How a small helical binder meets a mixed patch on kynureninase

Some protein surfaces offer a binder one broad greasy pocket. This one, on kynureninase from an Acidimicrobiaceae bacterium, offers a patchwork. Oily side chains (L32, V104, I109) sit among threonines (T30, T31), an aromatic pair (H53, Y55), several acids (D26, D35, E105, D110) and an arginine (R113). A binder has to cover the oily parts without leaving the charged and polar groups unanswered.

Every effect described here comes from an interface score given by a structure prediction model, and no experiment has confirmed any of them. The structures are computed too.

The target sequence: MLLDAGMERVYEKSVALSERFIQLSDQQLTTLGFDVRSPRNSDQRGSHVALFHPYAQAVGLALINEQAVIPDFRPPDLLRFGFAPLYTSFADVDATVDRIVDVVEGGGIDRWRDENPLVP

The binder is a 93-residue helical minibinder, which begins as: SPLKEFADSPEFQEFLKEFKKLVEGGASTEELAEFAVDFLEENPNVPVMYFYLALKNSLKEMEAKSPDPEGFEAFKKEFLQEFKELYVKRKNQ

Modelled complex:
Amino acid sequence: MLLDAGMERVYEKSVALSERFIQLSDQQLTTLGFDVRSPRNSDQRGSHVALFHPYAQAVGLALINEQAVIPDFRPPDLLRFGFAPLYTSFADVDATVDRIVDVVEGGGIDRWRDENPLVP
Amino acid sequence: SPLKEFADSPEFQEFLKEFKKLVEGGASTEELAEFAVDFLEENPNVPVMYFYLALKNSLKEMEAKSPDPEGFEAFKKEFLQEFKELYVKRKNQ
């Protein structure tokens, strides 16, 4: 399947993008309560990186509504981020992390924590 | 808010009192990072996010009162970087 040299370069970029996201998450998001839950060996993960957060839903809503970042929310506590290698630069990865920082440091969790459709 | 409740808690206020004494006594950013991470290890119920945000707010107040705000900002930046690095290092042990 991945014998085509063009497919190998796309795969290599996909791995590099996710590795940079993991590195930046460790460096900047760990003290904000995030934990990387995807395998750190690229052979054992897909193209997405899963971040745990105890307030993942509120973070996700704040990202969608305030920063135009659209993670894949997996209840109750995971946000998954995918970076399409054909359309994503390394600067886009850096900006995504900056926007996560901005949301959490700027009080986004408090703004969105009560958005629960099951609350009577 | 949960952040305000934490910031006002006896646990955080006691930490902050000692942290301020260390800053005023000339502790290095490395010594302060050790003190902060030691607190989190001794208090596993404390969520790191609330601790970090409360501490950043306290540092912002200290900066505003500093006779040298630019020097304090450089110190704050270095401390926060050292704290983040140390926390991650110890979490991975």
């Amino acid at each position: 399947m991945l014998l085509d040299a063009g497919m190998e370069r796309v795969y290599e970029k996909s791995v590099a993008l996710s590795e940079r996201f993991i590195q930046l998450s460790d460096q900047q998001l760990t003290t904000l309560g995030f934990d990387v839950r995807s395998p750190r060996n690229s052979d054992q993960r897909g193209s997405h990186v899963a971040l745990f957060h105890p307030y993942a839903q509120a973070v996700g809503l704040a990202l969608i509504n305030e920063q135009a970042v659209i993670p894949d929310f997996r209840p109750p506590d995971l946000l998954r981020f995918g970076f399409a290698p054909l359309y994503t630069s390394f600067a886009d990865v850096d900006a995504t992390v900056d926007r996560i920082v901005d949301v959490v440091e700027g009080g986004g969790i408090d703004r969105w924590r009560d958005e629960n459709p099951l609350v009577p | 808010s949960p952040l305000k409740e934490f910031a006002d808690s006896p646990e955080f206020q006691e930490f902050l009192k000692e942290f301020k004494k260390l800053v005023e006594g000339g502790a290095s950013t490395e010594e302060l990072a050790e003190f902060a991470v030691d607190f989190l290890e001794e208090n596993p119920n404390v969520p790191v996010m609330y601790f970090y945000l409360a501490l950043k707010n306290s540092l912002k107040e200290m900066e505003a009162k500093s006779p040298d705000p630019e020097g304090f900002e450089a110190f704050k930046k270095e401390f926060l970087q050292e704290f983040k690095e140390l926390y991650v290092k110890r979490k991975n042990q």

Three parts of this binder touch the target. At the start of helix 1, P2 rests against the target's R113. On helix 4, V48, M49, Y52 and L53 cover T31, L32, Y55 and their neighbours, while Y50 hydrogen-bonds to Y55 and K56 pairs with E105. On helix 5, F83, K84, Y87 and V88 lie along T30 and T31, and K91 forms a salt bridge with D35. Mutations are tried on the running best, which at first is this design.

Are M49Q, Y52D and K56N, all on helix 4, a favourable change for binding the target? No, they are predicted to be strongly unfavourable, and the starting design remains the running best. Before the change, M49 covers L32, H53, Y55, V104 and I109, Y52 lies on T31 and L32, and K56 pairs with E105. The mutant's interface isn't predicted with confidence, so its new contacts can't be read. Putting polar or charged groups over an oily patch while removing a lysine's charge opposite E105 probably hurts, but the three mutations can't be separated.

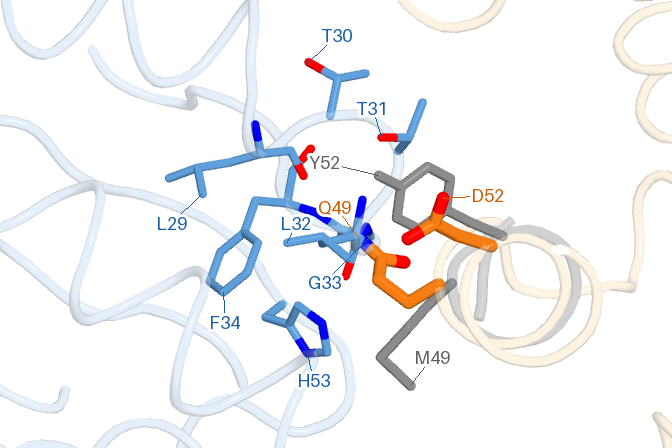
Close-up of M49Q and Y52D near the target's T31, L32 and H53, with the old side chain in gray, the new one in orange and the target's residues in blue; the mutant is laid onto the earlier design's pose. The close-ups each come from a single predicted structure, whose polar contacts are dashed; the text follows the consensus of the predictions, so the two can differ.

Is the mutant with M49Q and Y50F better, worse or the same as the running best? Much worse, by prediction, so the starting design stays. Q49 keeps L32 and gains G33 but loses H53, Y55, V104 and I109. Next to it on helix 4, F50 still lies against Y55 but no longer hydrogen-bonds to it, since phenylalanine has no hydroxyl. S1 gains a hydrogen bond to D110. The likely cost is lost oily cover plus a lost polar contact, in shares that this pair can't reveal.

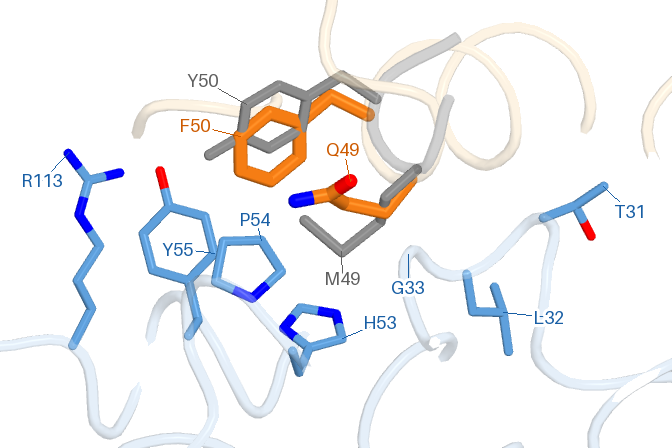
Close-up of M49Q and Y50F beside the target's L32, G33, H53 and Y55.

Suppose someone claims that S1H, at the binder's very first residue, would impair recognition of the target. True? Yes, the prediction is that recognition is impaired, and the running best is unchanged. Yet S1 only grazes the target's D110 from its loop, and H1 does the same. The contacts don't explain the loss.

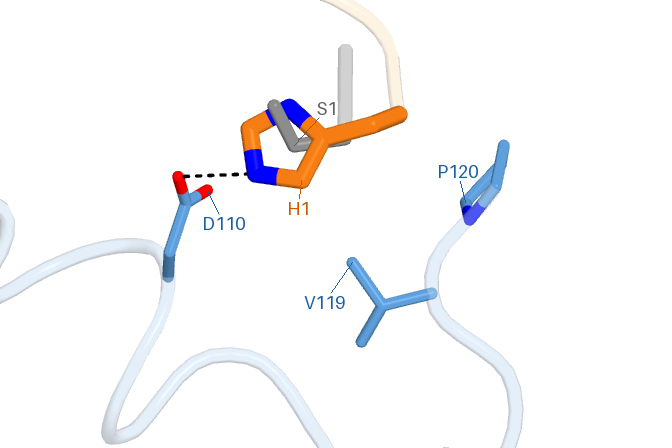
Close-up of S1H near the target's D110, V119 and P120.

Is binding worse or better with P2Q and V48H together? Worse, the model expects, and the starting design is kept. Q2 holds on to R113 and adds a hydrogen bond to it, and S1 now touches D110. Elsewhere there are losses: H48 makes only slight contact with T31, Y50 drops its hydrogen bond to Y55, and K91 loses both T30 and its salt bridge with D35. One new polar contact seems not to repay those losses, though the pair doesn't show which mutation causes them.

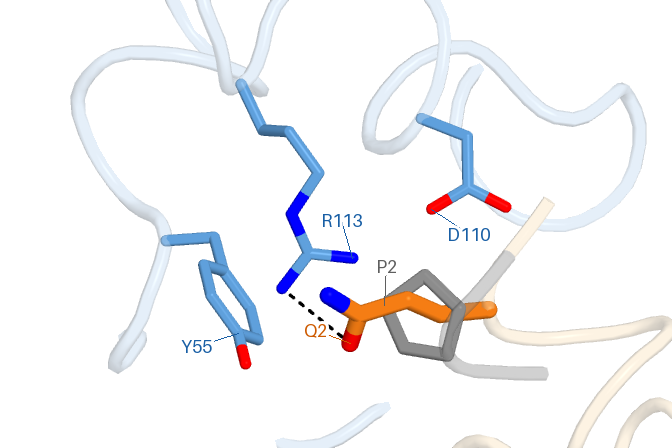
Close-up of P2Q near the target's Y55, D110 and R113.

Tighter or looser binding after L53V, Y87V and K91Q? Much looser, in the prediction, so nothing is carried forward. The running best has L53 against E105 on helix 4, and on helix 5 it has Y87 over T30 and T31 and K91 paired with D35. The mutant's interface is too uncertain to compare contact by contact. Two side chains get smaller and one loses its positive charge, which plausibly weakens both the cover and the pairing with D35, but no single mutation can be blamed.

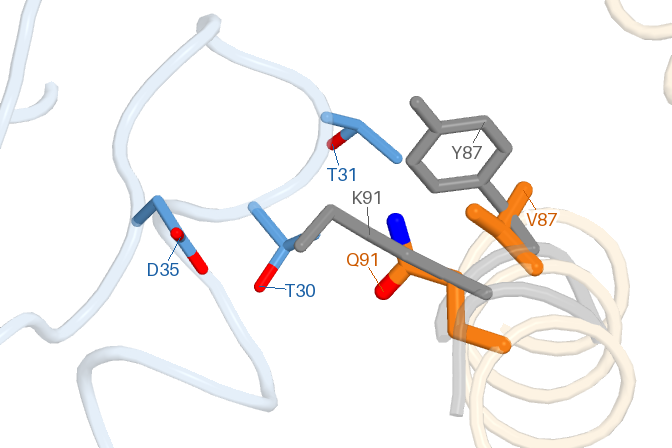
Close-up of Y87V and K91Q near the target's T30, T31 and D35, with the mutant laid onto the earlier design's pose.

A colleague thinks that the mutant carrying P2D, F83L and K91Y binds more poorly than the running best. Is that so? The prediction agrees with the colleague, and the starting design stays. D2 forms a salt bridge with R113, a sensible pairing of opposite charges. Y91 keeps T30 and swaps the salt bridge with D35 for a hydrogen bond, and K84 gains a hydrogen bond to Q28. L83, however, has no steady contact with the target, whereas F83 lies on T31. That lost contact may outweigh the gains, but the mutations are not tested apart.

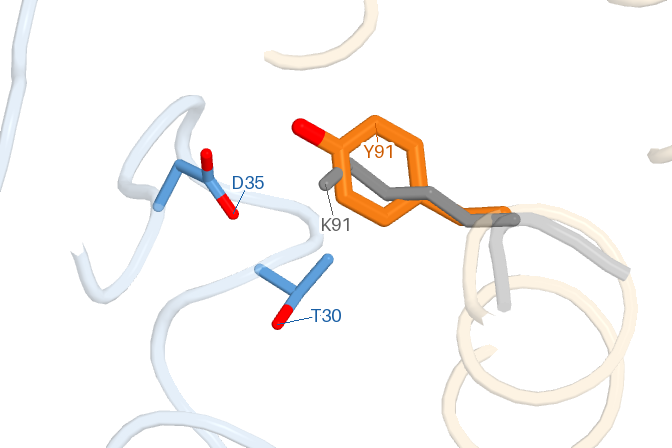
Close-up of K91Y near the target's T30 and D35.

Would K84S, alone on helix 5, be a favourable change? No, it is predicted to be strongly unfavourable, and the running best doesn't move. K84 rests against T31, between the ends of helices 4 and 5's other contacts. With serine there, the interface is no longer predicted with confidence. Serine is shorter and uncharged, so it probably can't replace the lysine's contact, though that seems a small loss for so large an effect.

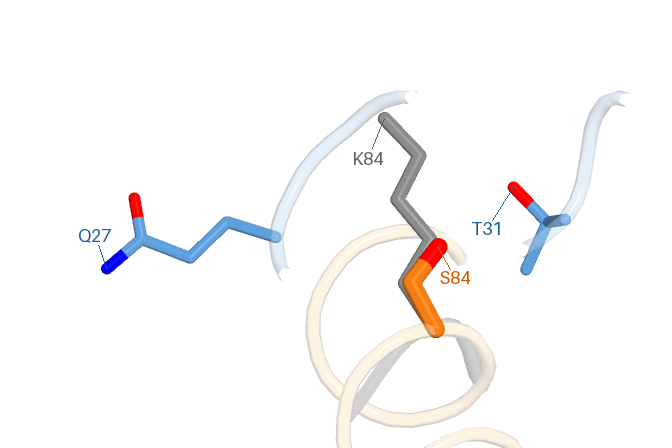
Close-up of K84S near the target's Q27 and T31.

Is L53M, a single mutation on helix 4, better, worse or the same as the running best? Worse, by prediction, and the starting design is retained. M53 keeps the contact with E105 and adds V104, so its own position looks richer. What disappears is the hydrogen bond from Y50 to the target's Y55. Losing that polar contact may cost more than a little extra oily contact returns.

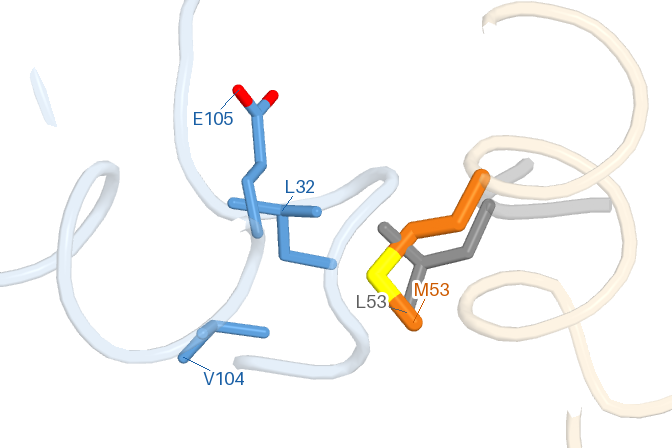
Close-up of L53M near the target's L32, V104 and E105.

Consider the statement that S1I, P2S and F83M together would impair recognition of the target. True? True, according to the prediction, so the running best still has its original sequence. The backbone of I1 gains a hydrogen bond to R113, but S2 only grazes D110 and R113, where P2 had a firmer contact. M83 loses T31, and Y50 loses its hydrogen bond to Y55. The small S2 probably offers too little surface, but it shares the result with two other mutations.

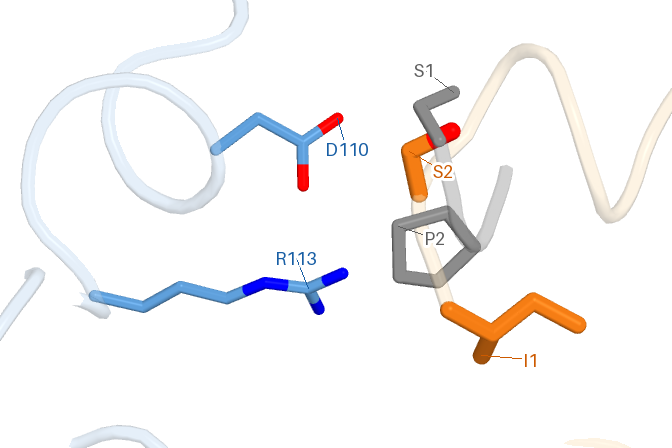
Close-up of S1I and P2S near the target's D110 and R113.

Is binding worse or better with P2Y, alone at the start of helix 1? Better, the model predicts, and this mutant becomes the running best. Y2 keeps R113 and adds contacts with D110 and D114, including a hydrogen bond to D114 and one from its backbone to D110. The backbone of L3 also bonds to D110. Y50 trades its hydrogen bond to Y55 for one to D110 while lying against Y55, and M49 lets go of H53. Tyrosine probably helps because it joins a broad aromatic ring to a polar hydroxyl, which suits a spot with both an arginine and acids.

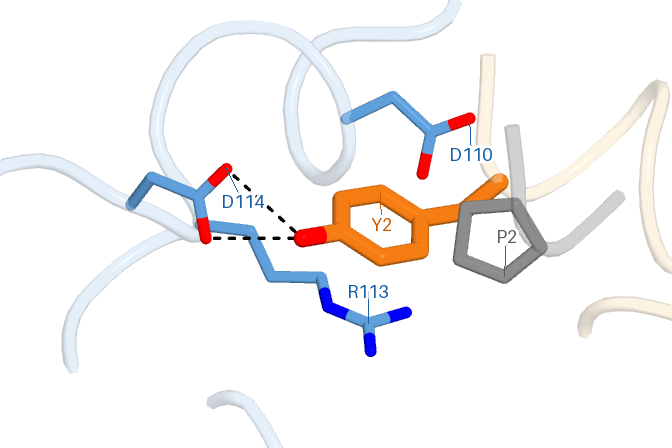
Close-up of P2Y near the target's D110, R113 and D114.

Tighter or looser binding after Y2W, L3I and L53M? Much looser, by prediction, and the design with Y2 remains the running best. W2 reaches I109 and R113 and hydrogen-bonds to D110, but it loses D114. I3 has no steady contact, so the backbone bond from L3 to D110 goes. M53 keeps E105. Y50 returns to its hydrogen bond with Y55 and gives up D110. The weaker hold on the acids may matter, but three mutations arrive together, so tryptophan at position 2 isn't judged on its own.

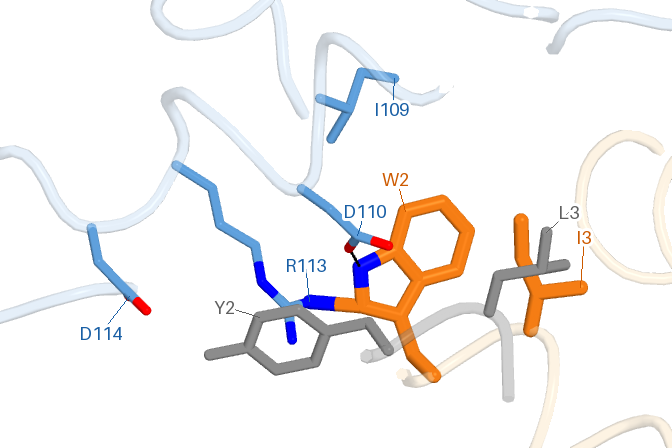
Close-up of Y2W and L3I near the target's I109, D110, R113 and D114.

Is it true that the mutant with Y2V and M49Q binds more poorly than the running best? Yes, and by a wide margin in the prediction, so it is set aside. V2 keeps its backbone bond to D110 and its contact with R113 but loses D114. Q49 is left with L32 alone, without Y55, V104 or I109. Y50 loses its contacts with Y55 and D110 and its hydrogen bond to R113. A polar amide is probably a poor cover for oily neighbours, though Y2V may share the blame.

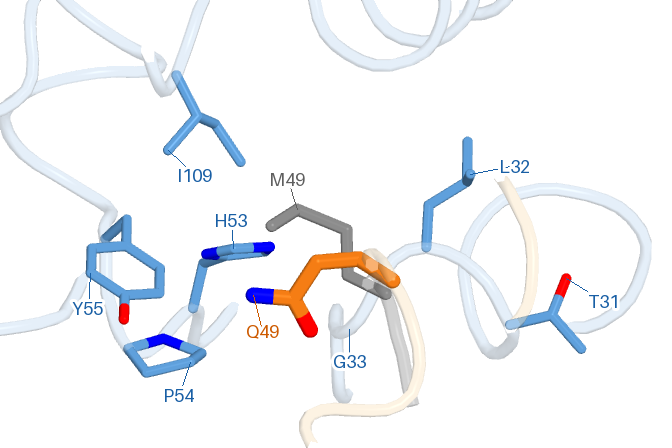
Close-up of M49Q near the target's L32, H53, Y55 and I109.

What about V48I, M49V and Y50W, three neighbours on helix 4: a favourable change? Yes, the prediction favours it, and this mutant is the new running best. I48 stays on T31. V49 covers less than M49 did, keeping L32 and Y55 but not V104 or I109. W50 lies against Y55 and I109 and hydrogen-bonds to Y55, giving up D110 and R113. Y2 shifts too, gaining Y55 and losing D114. A plausible reading is that the large aromatic W50 takes over oily surface that the smaller V49 leaves open, but the gain belongs to the trio.

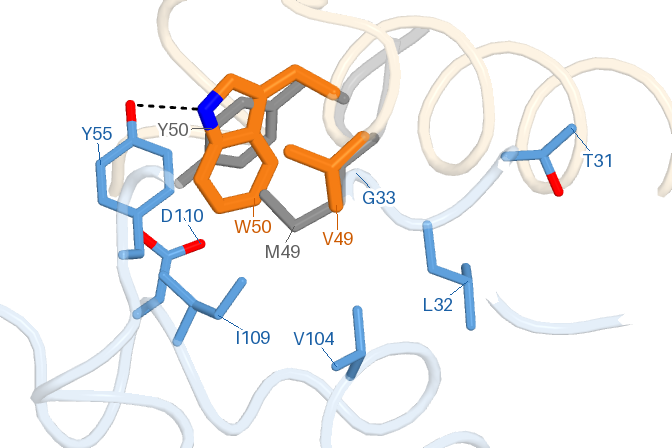
Close-up of M49V and Y50W near the target's L32, Y55, I109 and D110.

Is V49F, on its own, better, worse or the same as the running best? Much worse, by prediction, so V49 stays. This happens even though F49 touches more of the target: L32, G33, H53, Y55 and I109. In exchange, W50 loses both its hydrogen bond to Y55 and its contact with that ring. The bulky phenylalanine probably takes space that W50 needs.

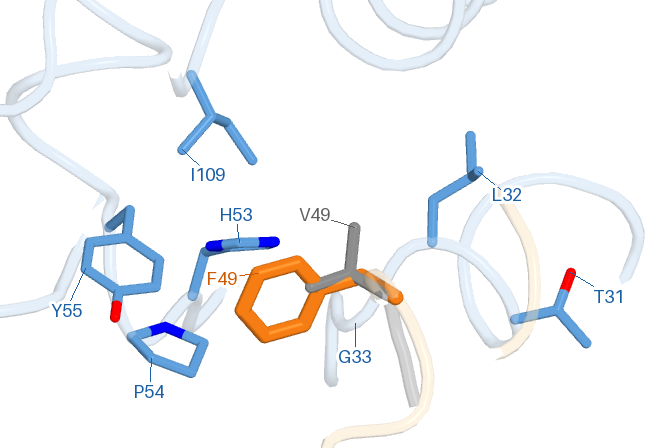
Close-up of V49F near the target's L32, G33, H53, Y55 and I109.

Would Y2R and K84M impair recognition of the target? Yes, severely, the prediction says, and the running best is unchanged. Y2 had been touching Y55 and R113, with its backbone bonded to D110, and K84 had been resting on T31. The mutant's interface isn't predicted with confidence, so contacts can't settle the matter. Placing a positive arginine near the target's own R113 may be unhelpful, but K84M could contribute just as well.

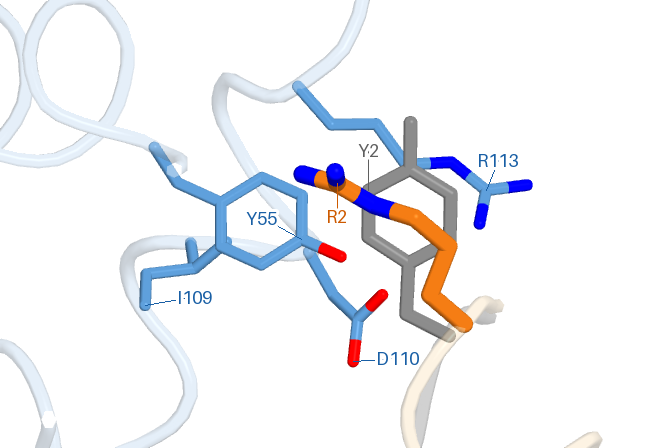
Close-up of Y2R near the target's Y55, D110 and R113, with the mutant laid onto the earlier design's pose.

Is binding worse or better with S9T and V88L? Better, the model expects, and the mutant becomes the running best. Position 9, in a loop, has no steady contact with the target before or after. On helix 5, V88 touches T30, while L88 touches T30 and D26. Leucine's larger side chain probably covers a little more surface, which makes V88L the likelier source of the gain, though S9T isn't ruled out.

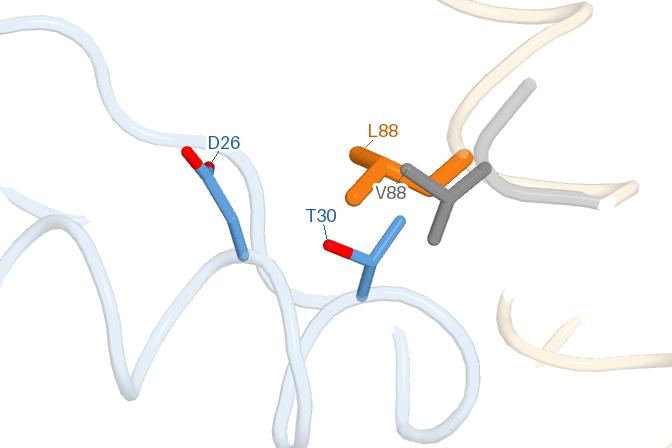
Close-up of V88L near the target's D26 and T30.

Tighter or looser binding after V49A, L88F and K91S? Much looser, in the prediction, so the running best stands. A49 still touches L32, and F88 still touches D26 and T30. S91, however, has no steady contact, so the salt bridge with D35 and the contact with T30 are gone, and W50 loses its hydrogen bond to Y55. Losing the lysine's charge opposite an acid is a reasonable suspect, but the three mutations remain tangled.

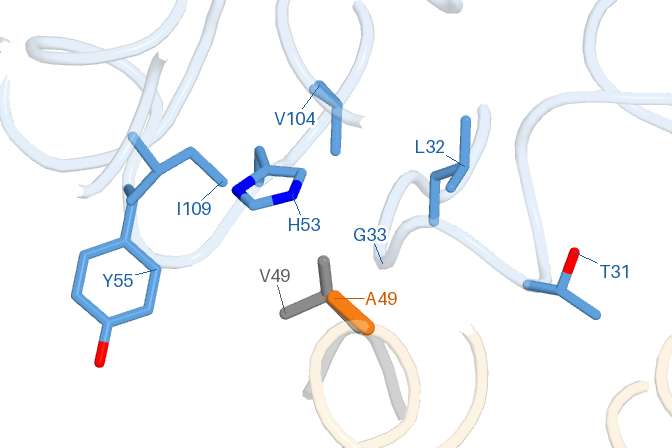
Close-up of V49A near the target's L32, Y55, V104 and I109.

That leaves the mutant with S9T and V88L as the overall best, predicted to bind far better than the starting design. It differs from the start by P2Y, S9T, V48I, M49V, Y50W and V88L.

The final sequence: SYLKEFADTPEFQEFLKEFKKLVEGGASTEELAEFAVDFLEENPNVPIVWFYLALKNSLKEMEAKSPDPEGFEAFKKEFLQEFKELYLKRKNQ

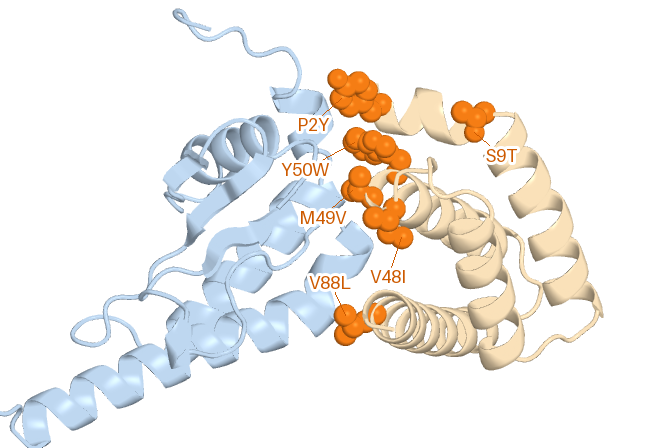
The whole final complex, with the target in pale blue, the binder in pale orange and the side chains that differ from the start shown as orange spheres.

What does this target want from a binder? At position 2, the predictions favor tyrosine, which clearly helps when it replaces proline alone. Its ring and hydroxyl suit the mix of Y55, D110 and R113. Q, D, S, W, V and R all appear there in losing mutants, but always in company, so none is ruled out alone.

The middle of helix 4 needs oily cover that fits together. Positions 48, 49 and 50 do best as I, V and W, a set whose members are not tested singly. Position 49 should stay modest in size and oily: phenylalanine alone is predicted to be very costly, and glutamine appears only in losing mutants. Position 50 seems to want an aromatic side chain that can also hydrogen-bond, as W50 does with Y55. L53 is best left alone, since even methionine is predicted to weaken binding.

On helix 5, keep K84, whose change to serine is predicted to be very harmful. L88 probably adds useful cover over T30 and D26. F83 and Y87 lie on the threonines, and every mutant that changes them loses, though never through that mutation alone. The same doubt applies to the lysines facing acids, K56 opposite E105 and K91 opposite D35, but keeping their positive charge is the safer choice.

Above all, avoid counting contacts at one position in isolation. L53M and V49F both gain neighbours of their own while position 50 loses its hold on Y55, and both are predicted to bind worse.